Researcher: The target is the bacterial hydrogenase assembly chaperone HypC/HupF. Its site spans strands, loops and a helical stretch, and faces a 65-residue minibinder.

Target sequence: MCLGIPGRIVEIQPDGRAMGTVDFDGVRRSVCLAYTPEARPGDYVVVHVGFAISTVDPDEAARTLAVIRAIPDALAAELGTA

Starting binder: SPPAPYKSDEEFNRFVREMVEQYPTRFLKFILRIIKSRRDSSPNRDLVDRIIRAIKEVLAERAAQ

Predicted structure:
């Protein structure tokens, strides 16, 4: 199991640094998308320490998010929601 | 090789370190343990290795202060 948090890309910044806004079930954070250059708004990514590690399909993202919500604090701290 | 749009490994590794430096020591120690144990199954091992390296460097620097 990878401890990355799944989220949906809302917007990709036009600043040339490969940054995007990712929505994690209502919490939005800036994420580096440099390793997922194919990802577009609406796509889902798995994020670790502010970096998208991979894309993931929507059903896998939903299942992963449900599991993560059942695990205390450590993954929520990844997103800075504490 | 660094990912686009970054020009060099040094530039990208510096950016990774800047992101890691925003996290408290206790979180970095926790995450380092987890990332290392799951590194071989990660979809993007190059990125994970850069993150691990950055965390170790930041923790070592903080311990020396």
């Amino acid at each position: 199991m990878c401890l990355g948090i799944p989220g949906r890309i809302v917007e990709i910044q036009p600043d040339g640094r490969a940054m995007g806004t990712v929505d994690f079930d209502g919490v939005r954070r800036s994420v580096c998308l440099a390793y997922t250059p194919e990802a577009r708004p609406g796509d889902y990514v798995v994020v670790h320490v502010g970096f998208a590690i991979s894309t993931v399909d929507p059903d896998e993202a939903a299942r992963t998010l449900a599991v993560i919500r059942a695990i205390p604090d450590a993954l929520a701290a990844e997103l800075g929601t504490a | 090789s660094p990912p686009a749009p970054y020009k060099s490994d040094e530039e990208f590794n510096r950016f990774v370190r800047e992101m890691v430096e925003q996290y408290p020591t206790r979180f970095l120690k926790f995450i380092l343990r987890i990332i290392k144990s799951r590194r071989d199954s990660s979809p993007n091992r190059d990125l994970v290795d850069r993150i691990i390296r950055a965390i170790k460097e930041v923790l070592a620097e903080r311990a020396a202060q």

Modeller: All structures and outcomes here are computed, not measured. Each design is built on the best so far, the template, and compared with it.

Researcher: Binder Phe27 rests against target Ala77 and Glu78, and binder Phe30 against target Ala74. Judge F27Y/F30R: does predicted binding drop?

Modeller: Yes, it drops. No reliable placement emerges, so neither replacement can be singled out.

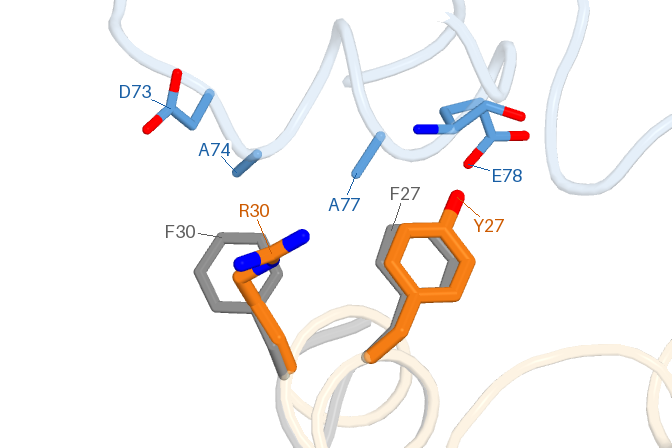
F27Y/F30R overlaid on the template's pose, with old side chains gray, new ones orange, and target Ala74, Ala77 and Glu78 blue. Each close-up shows one of several predicted models, with close polar atoms joined by dashes; the text follows the consensus of the predictions, so the two can differ.

Researcher: In the binder's loops, Pro3 touches target Ala34 and Tyr35, while Tyr23 meets target Val49. If the template acquires P3Y/Y23W, where does binding move?

Modeller: Downward, the prediction says. The binder's position is uncertain, leaving the cause open.

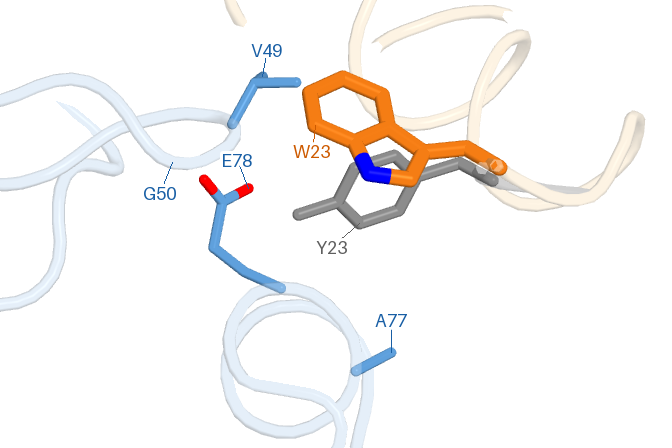
Y23W overlaid on the template's pose, near target Val49 and Gly50.

Researcher: Binder Phe12, in helix 1, contacts target Tyr35 and Phe51; binder Val48 grazes target Ile53. Is F12L/V48Y affinity-enhancing, reducing or neutral?

Modeller: Affinity-reducing, as computed, with no dependable pose. Losing an aromatic ring or adding bulk to helix 3 could be responsible.

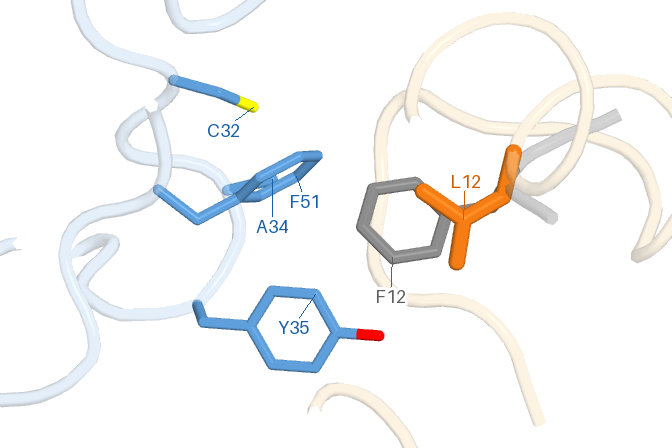
F12L beside target Tyr35 and Phe51.

Researcher: Binder Ile31, in helix 2, lies against target His48. Would I31Y strengthen the grip?

Modeller: No, predicted binding stays roughly where it is, so the template stands. Tyrosine hydrogen-bonds to target His48 and touches Val49, and binder Asn44 bonds to target Ile53's backbone. Binder Phe27 loses target Glu78, perhaps offsetting those gains.

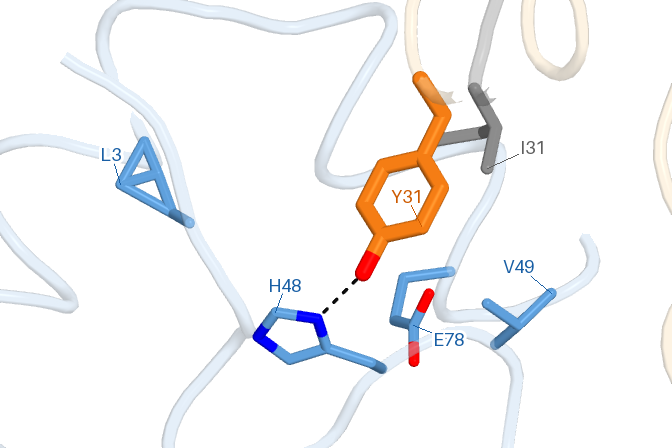
I31Y with target His48, Val49 and Glu78.

Researcher: Binder Phe15, in helix 1, covers target Met19, Cys32 and Phe51. Does binding drop with F15K?

Modeller: Yes, it is predicted to drop, and no trustworthy pose results. A charged lysine probably suits that nonpolar patch poorly.

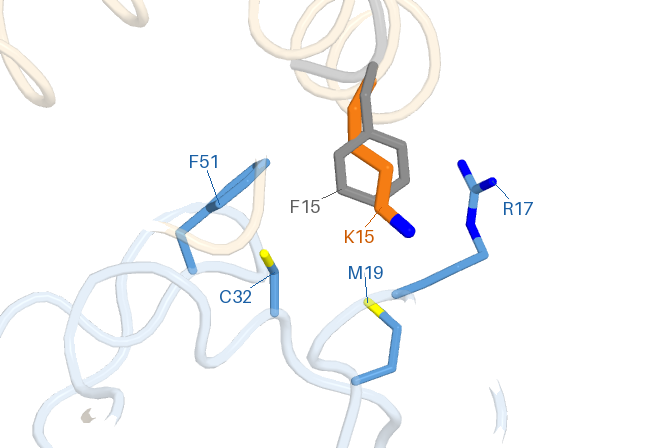
F15K overlaid on the template's pose, near target Met19, Cys32 and Phe51.

Researcher: Back to binder Ile31, against target His48. Which way would binding move with I31E?

Modeller: Sharply upward in the prediction, making this the template. Glutamate hydrogen-bonds to target His48 and touches Val49, despite the like charge of nearby Glu78. The binder shifts: its Phe30 reaches target Cys2, its Asn44 bonds to the backbones of target Tyr35 and Ile53, and its Pro43 leaves Ile53. Tyrosine also bonds to that histidine, so the shift may matter more than the bond alone.

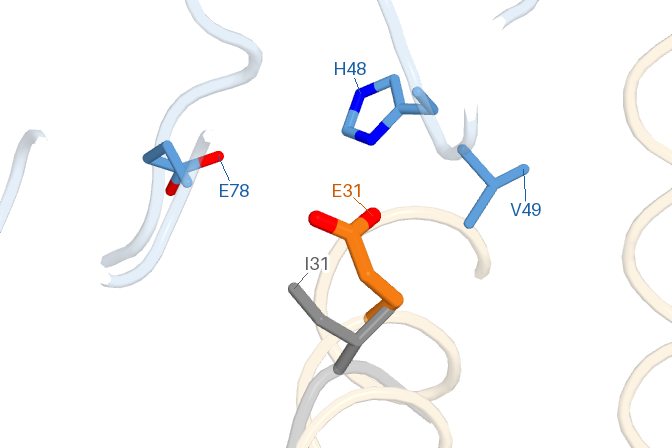
I31E with target His48, Val49 and Glu78.

Researcher: In binder helix 2, Phe30 now touches target Cys2. Binder Arg38 hydrogen-bonds to that cysteine's backbone and contacts target Leu3. How would you categorise F30R/R38I?

Modeller: Affinity-enhancing by prediction, and it becomes the template. Binder Arg30 forms a salt bridge with target Glu78, possibly easing repulsion from binder Glu31, while Ile38 gives target Leu3 a nonpolar partner. Either replacement, or both, could account for the gain.

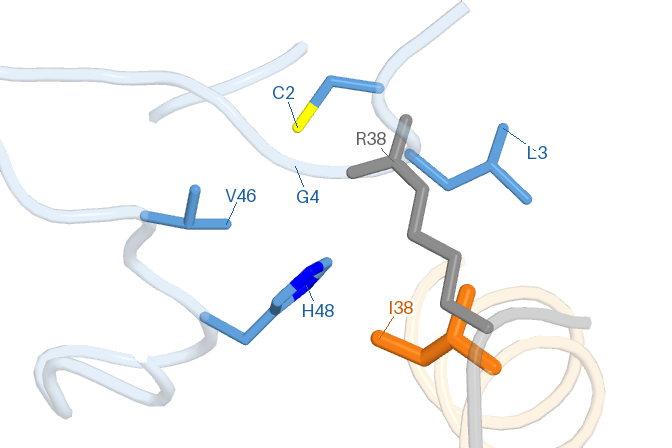
R38I beside target Cys2 and Leu3.

Researcher: Binder Pro24 has no lasting target contact; Ile51, in binder helix 3, meets target Val49 and Phe51. Would P24S/I51L tighten the grip?

Modeller: No, modelled binding is about level, and neither is kept. Serine also finds no steady partner, and leucine preserves both contacts, as seems reasonable for a similarly sized hydrophobic residue.

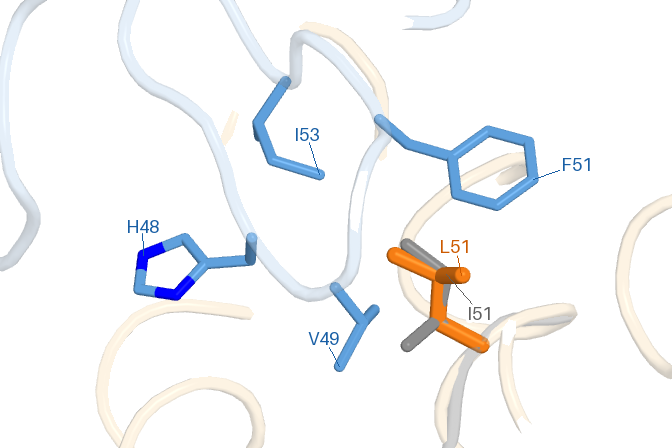
I51L with target Val49 and Phe51.

Researcher: Binder Ala4 brushes target Ala18 and Ala34. Leu47, in binder helix 3, sits against target Tyr35, Phe51 and Ile53. Judge A4L/L47F: does binding fall?

Modeller: Yes, predicted binding falls steeply. Both positions keep their partners and binder Phe27 gains target Val49. However, the binder loses Phe12's contact with target Phe51, Pro43's with target Ser54, and Asn44's bond to target Tyr35. The larger ring may displace its neighbours, though this pair cannot isolate that.

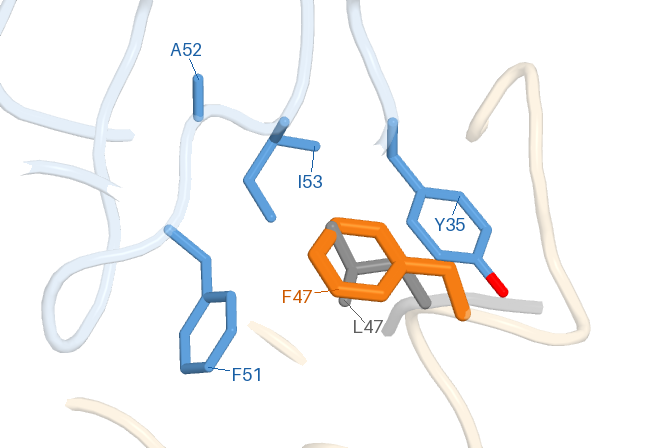
L47F among target Tyr35, Phe51 and Ile53.

Researcher: Binder loop residue Pro5 lies on target Gly16 and Arg17, while binder Gln22 lacks a steady partner. Where would P5G/Q22G take binding?

Modeller: Probably nowhere; the prediction is flat and the template stays. Binder Gly5 only skims target Gly16 and binder Gly22 remains unengaged, suggesting the proline's contacts contribute little.

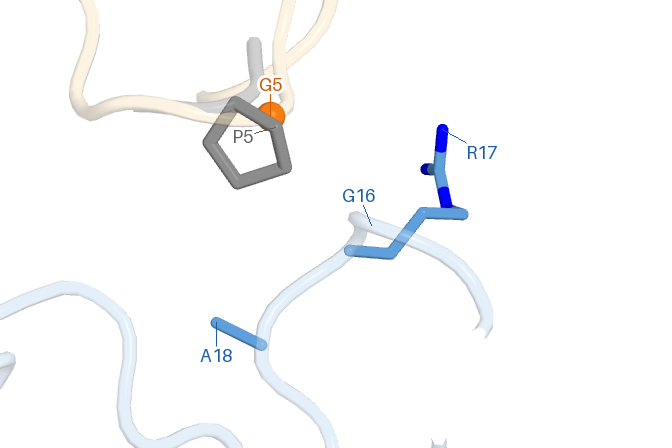
P5G near target Gly16, Arg17 and Ala18.

Researcher: Binder loop residue Asn44 bonds to the backbones of target Tyr35 and Ile53; binder Leu47 touches both, plus target Phe51. Which category fits N44L/L47I?

Modeller: Affinity-reducing, as modelled. Binder Leu44 touches the same residues, but its side chain cannot hydrogen-bond, and binder Ile47 misses target Ile53. The binder's Ile34 and Ile38 also leave target Leu3, and its Tyr23 loses a bond to target Gly50's backbone. Lost bonds and looser packing may both contribute.

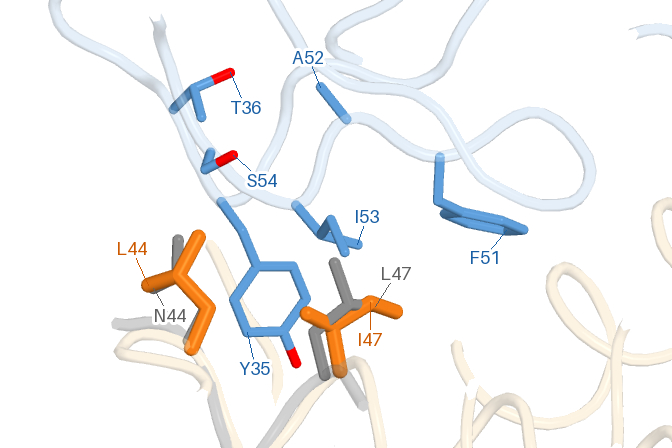
N44L/L47I with target Tyr35, Phe51 and Ile53.

Researcher: Binder Arg30 pairs with target Glu78, and binder Leu47 nestles among target Tyr35, Phe51 and Ile53. Would R30K/L47F strengthen the hold?

Modeller: No, the predicted hold is far weaker. Lysine bonds to target Ala77's backbone in place of the salt bridge. Phenylalanine keeps leucine's partners and binder Phe27 gains target Val49, but binder Asn44 loses both backbone bonds and binder Pro43 leaves target Ser54. Both L47F designs fare badly, which casts suspicion on the ring without proving it responsible.

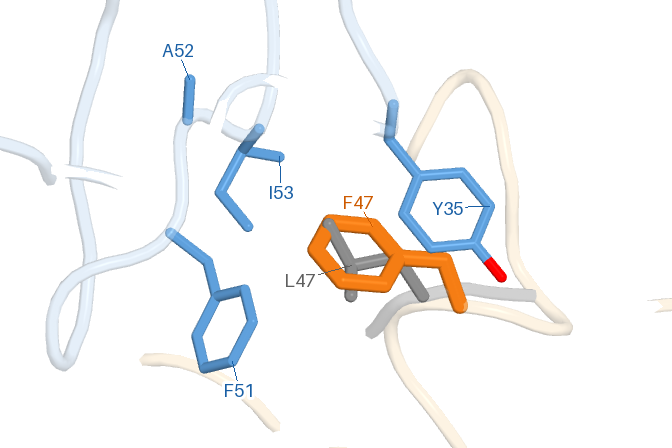
L47F beside target Tyr35, Phe51, Ala52 and Ile53.

Researcher: Binder Pro43, in a loop, touches target Ser54. Does binding drop with P43T?

Modeller: No, it holds steady in the prediction, and the template is unchanged. Threonine makes no persistent contact, so this one seems dispensable.

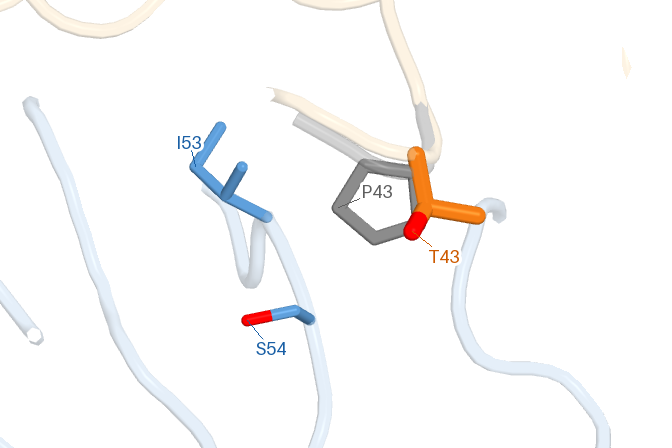
P43T near target Ile53 and Ser54.

Researcher: Suppose binder Pro5, against target Gly16 and Arg17, undergoes P5Q. Which way does binding go?

Modeller: It is expected to stay flat, so proline remains. Glutamine keeps both contacts and adds target Ala18. Considering the glycine design too, this position appears tolerant.

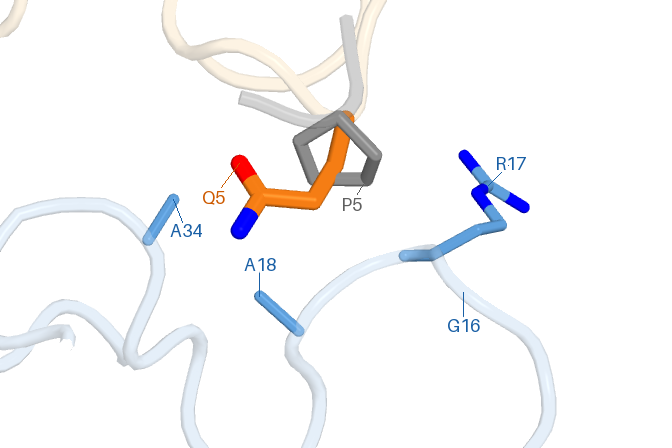
P5Q with target Gly16, Arg17 and Ala18.

Researcher: Binder Val16, in helix 1, touches target Phe51. Is V16F enhancing, reducing or neutral?

Modeller: Strongly affinity-reducing, as computed. The new ring still meets target Phe51, but binder Phe12 loses that contact and binder Ile51 loses target Val49. The extra bulk probably disrupts a closely fitted cluster.

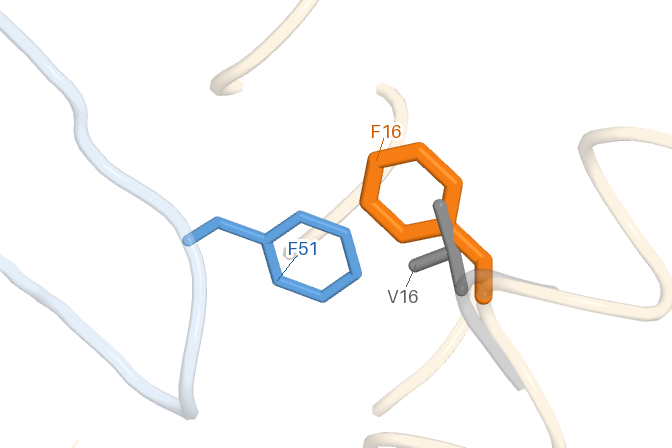
V16F beside target Phe51.

Researcher: Binder Phe15 contacts target Met19, Cys32 and Phe51, and binder Ile38 contacts target Leu3. Would F15E/I38Q improve the grip?

Modeller: No, the modelled grip weakens. Glutamate forms a salt bridge with target Arg17, glutamine retains target Leu3, and binder Phe12 gains target Cys32. As with F15K, losing nonpolar coverage is a likely cost, although I38Q may contribute.

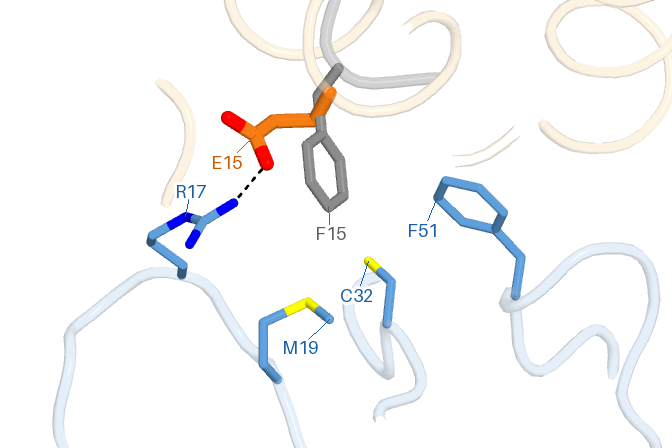
F15E with target Arg17, Met19, Cys32 and Phe51.

Researcher: Which design ranks highest overall?

Modeller: The one carrying F30R/I31E/R38I, predicted to bind far better than the start, with a confidently modelled interface.

Its sequence: SPPAPYKSDEEFNRFVREMVEQYPTRFLKRELRIIKSIRDSSPNRDLVDRIIRAIKEVLAERAAQ

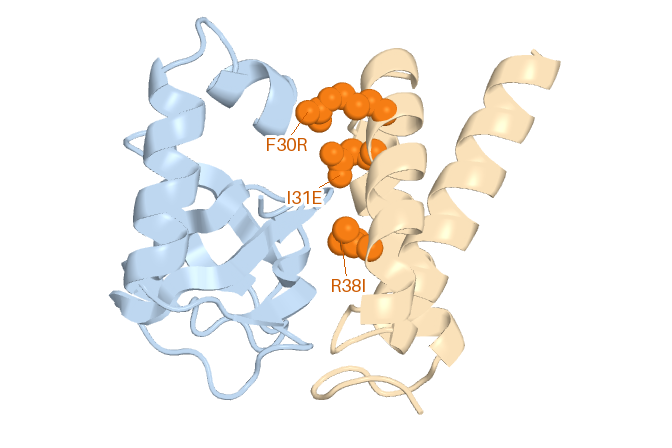
The whole final complex, with the target pale blue, the binder pale orange and side chains that differ from the start as orange spheres.

Researcher: What does this target want from a binder?

Modeller: The predictions favor a snug hydrophobic face around target Tyr35, Val49, Phe51 and Ile53. On the binder, that means aromatic Phe12 and Phe15, compact Val16, Leu47, and isoleucine or leucine at 51. Around it, they favor binder Glu31 facing target His48 and binder Asn44 bonding to the target backbone. Binder Arg30 and Ile38 are favored as a pair, against target Glu78 and Leu3 respectively.

Binder positions 5 and 43 appear forgiving. The predictions argue against charge at 15 and a bulky ring at 16, and probably against a ring at 47 or giving up Asn44's hydrogen bonds.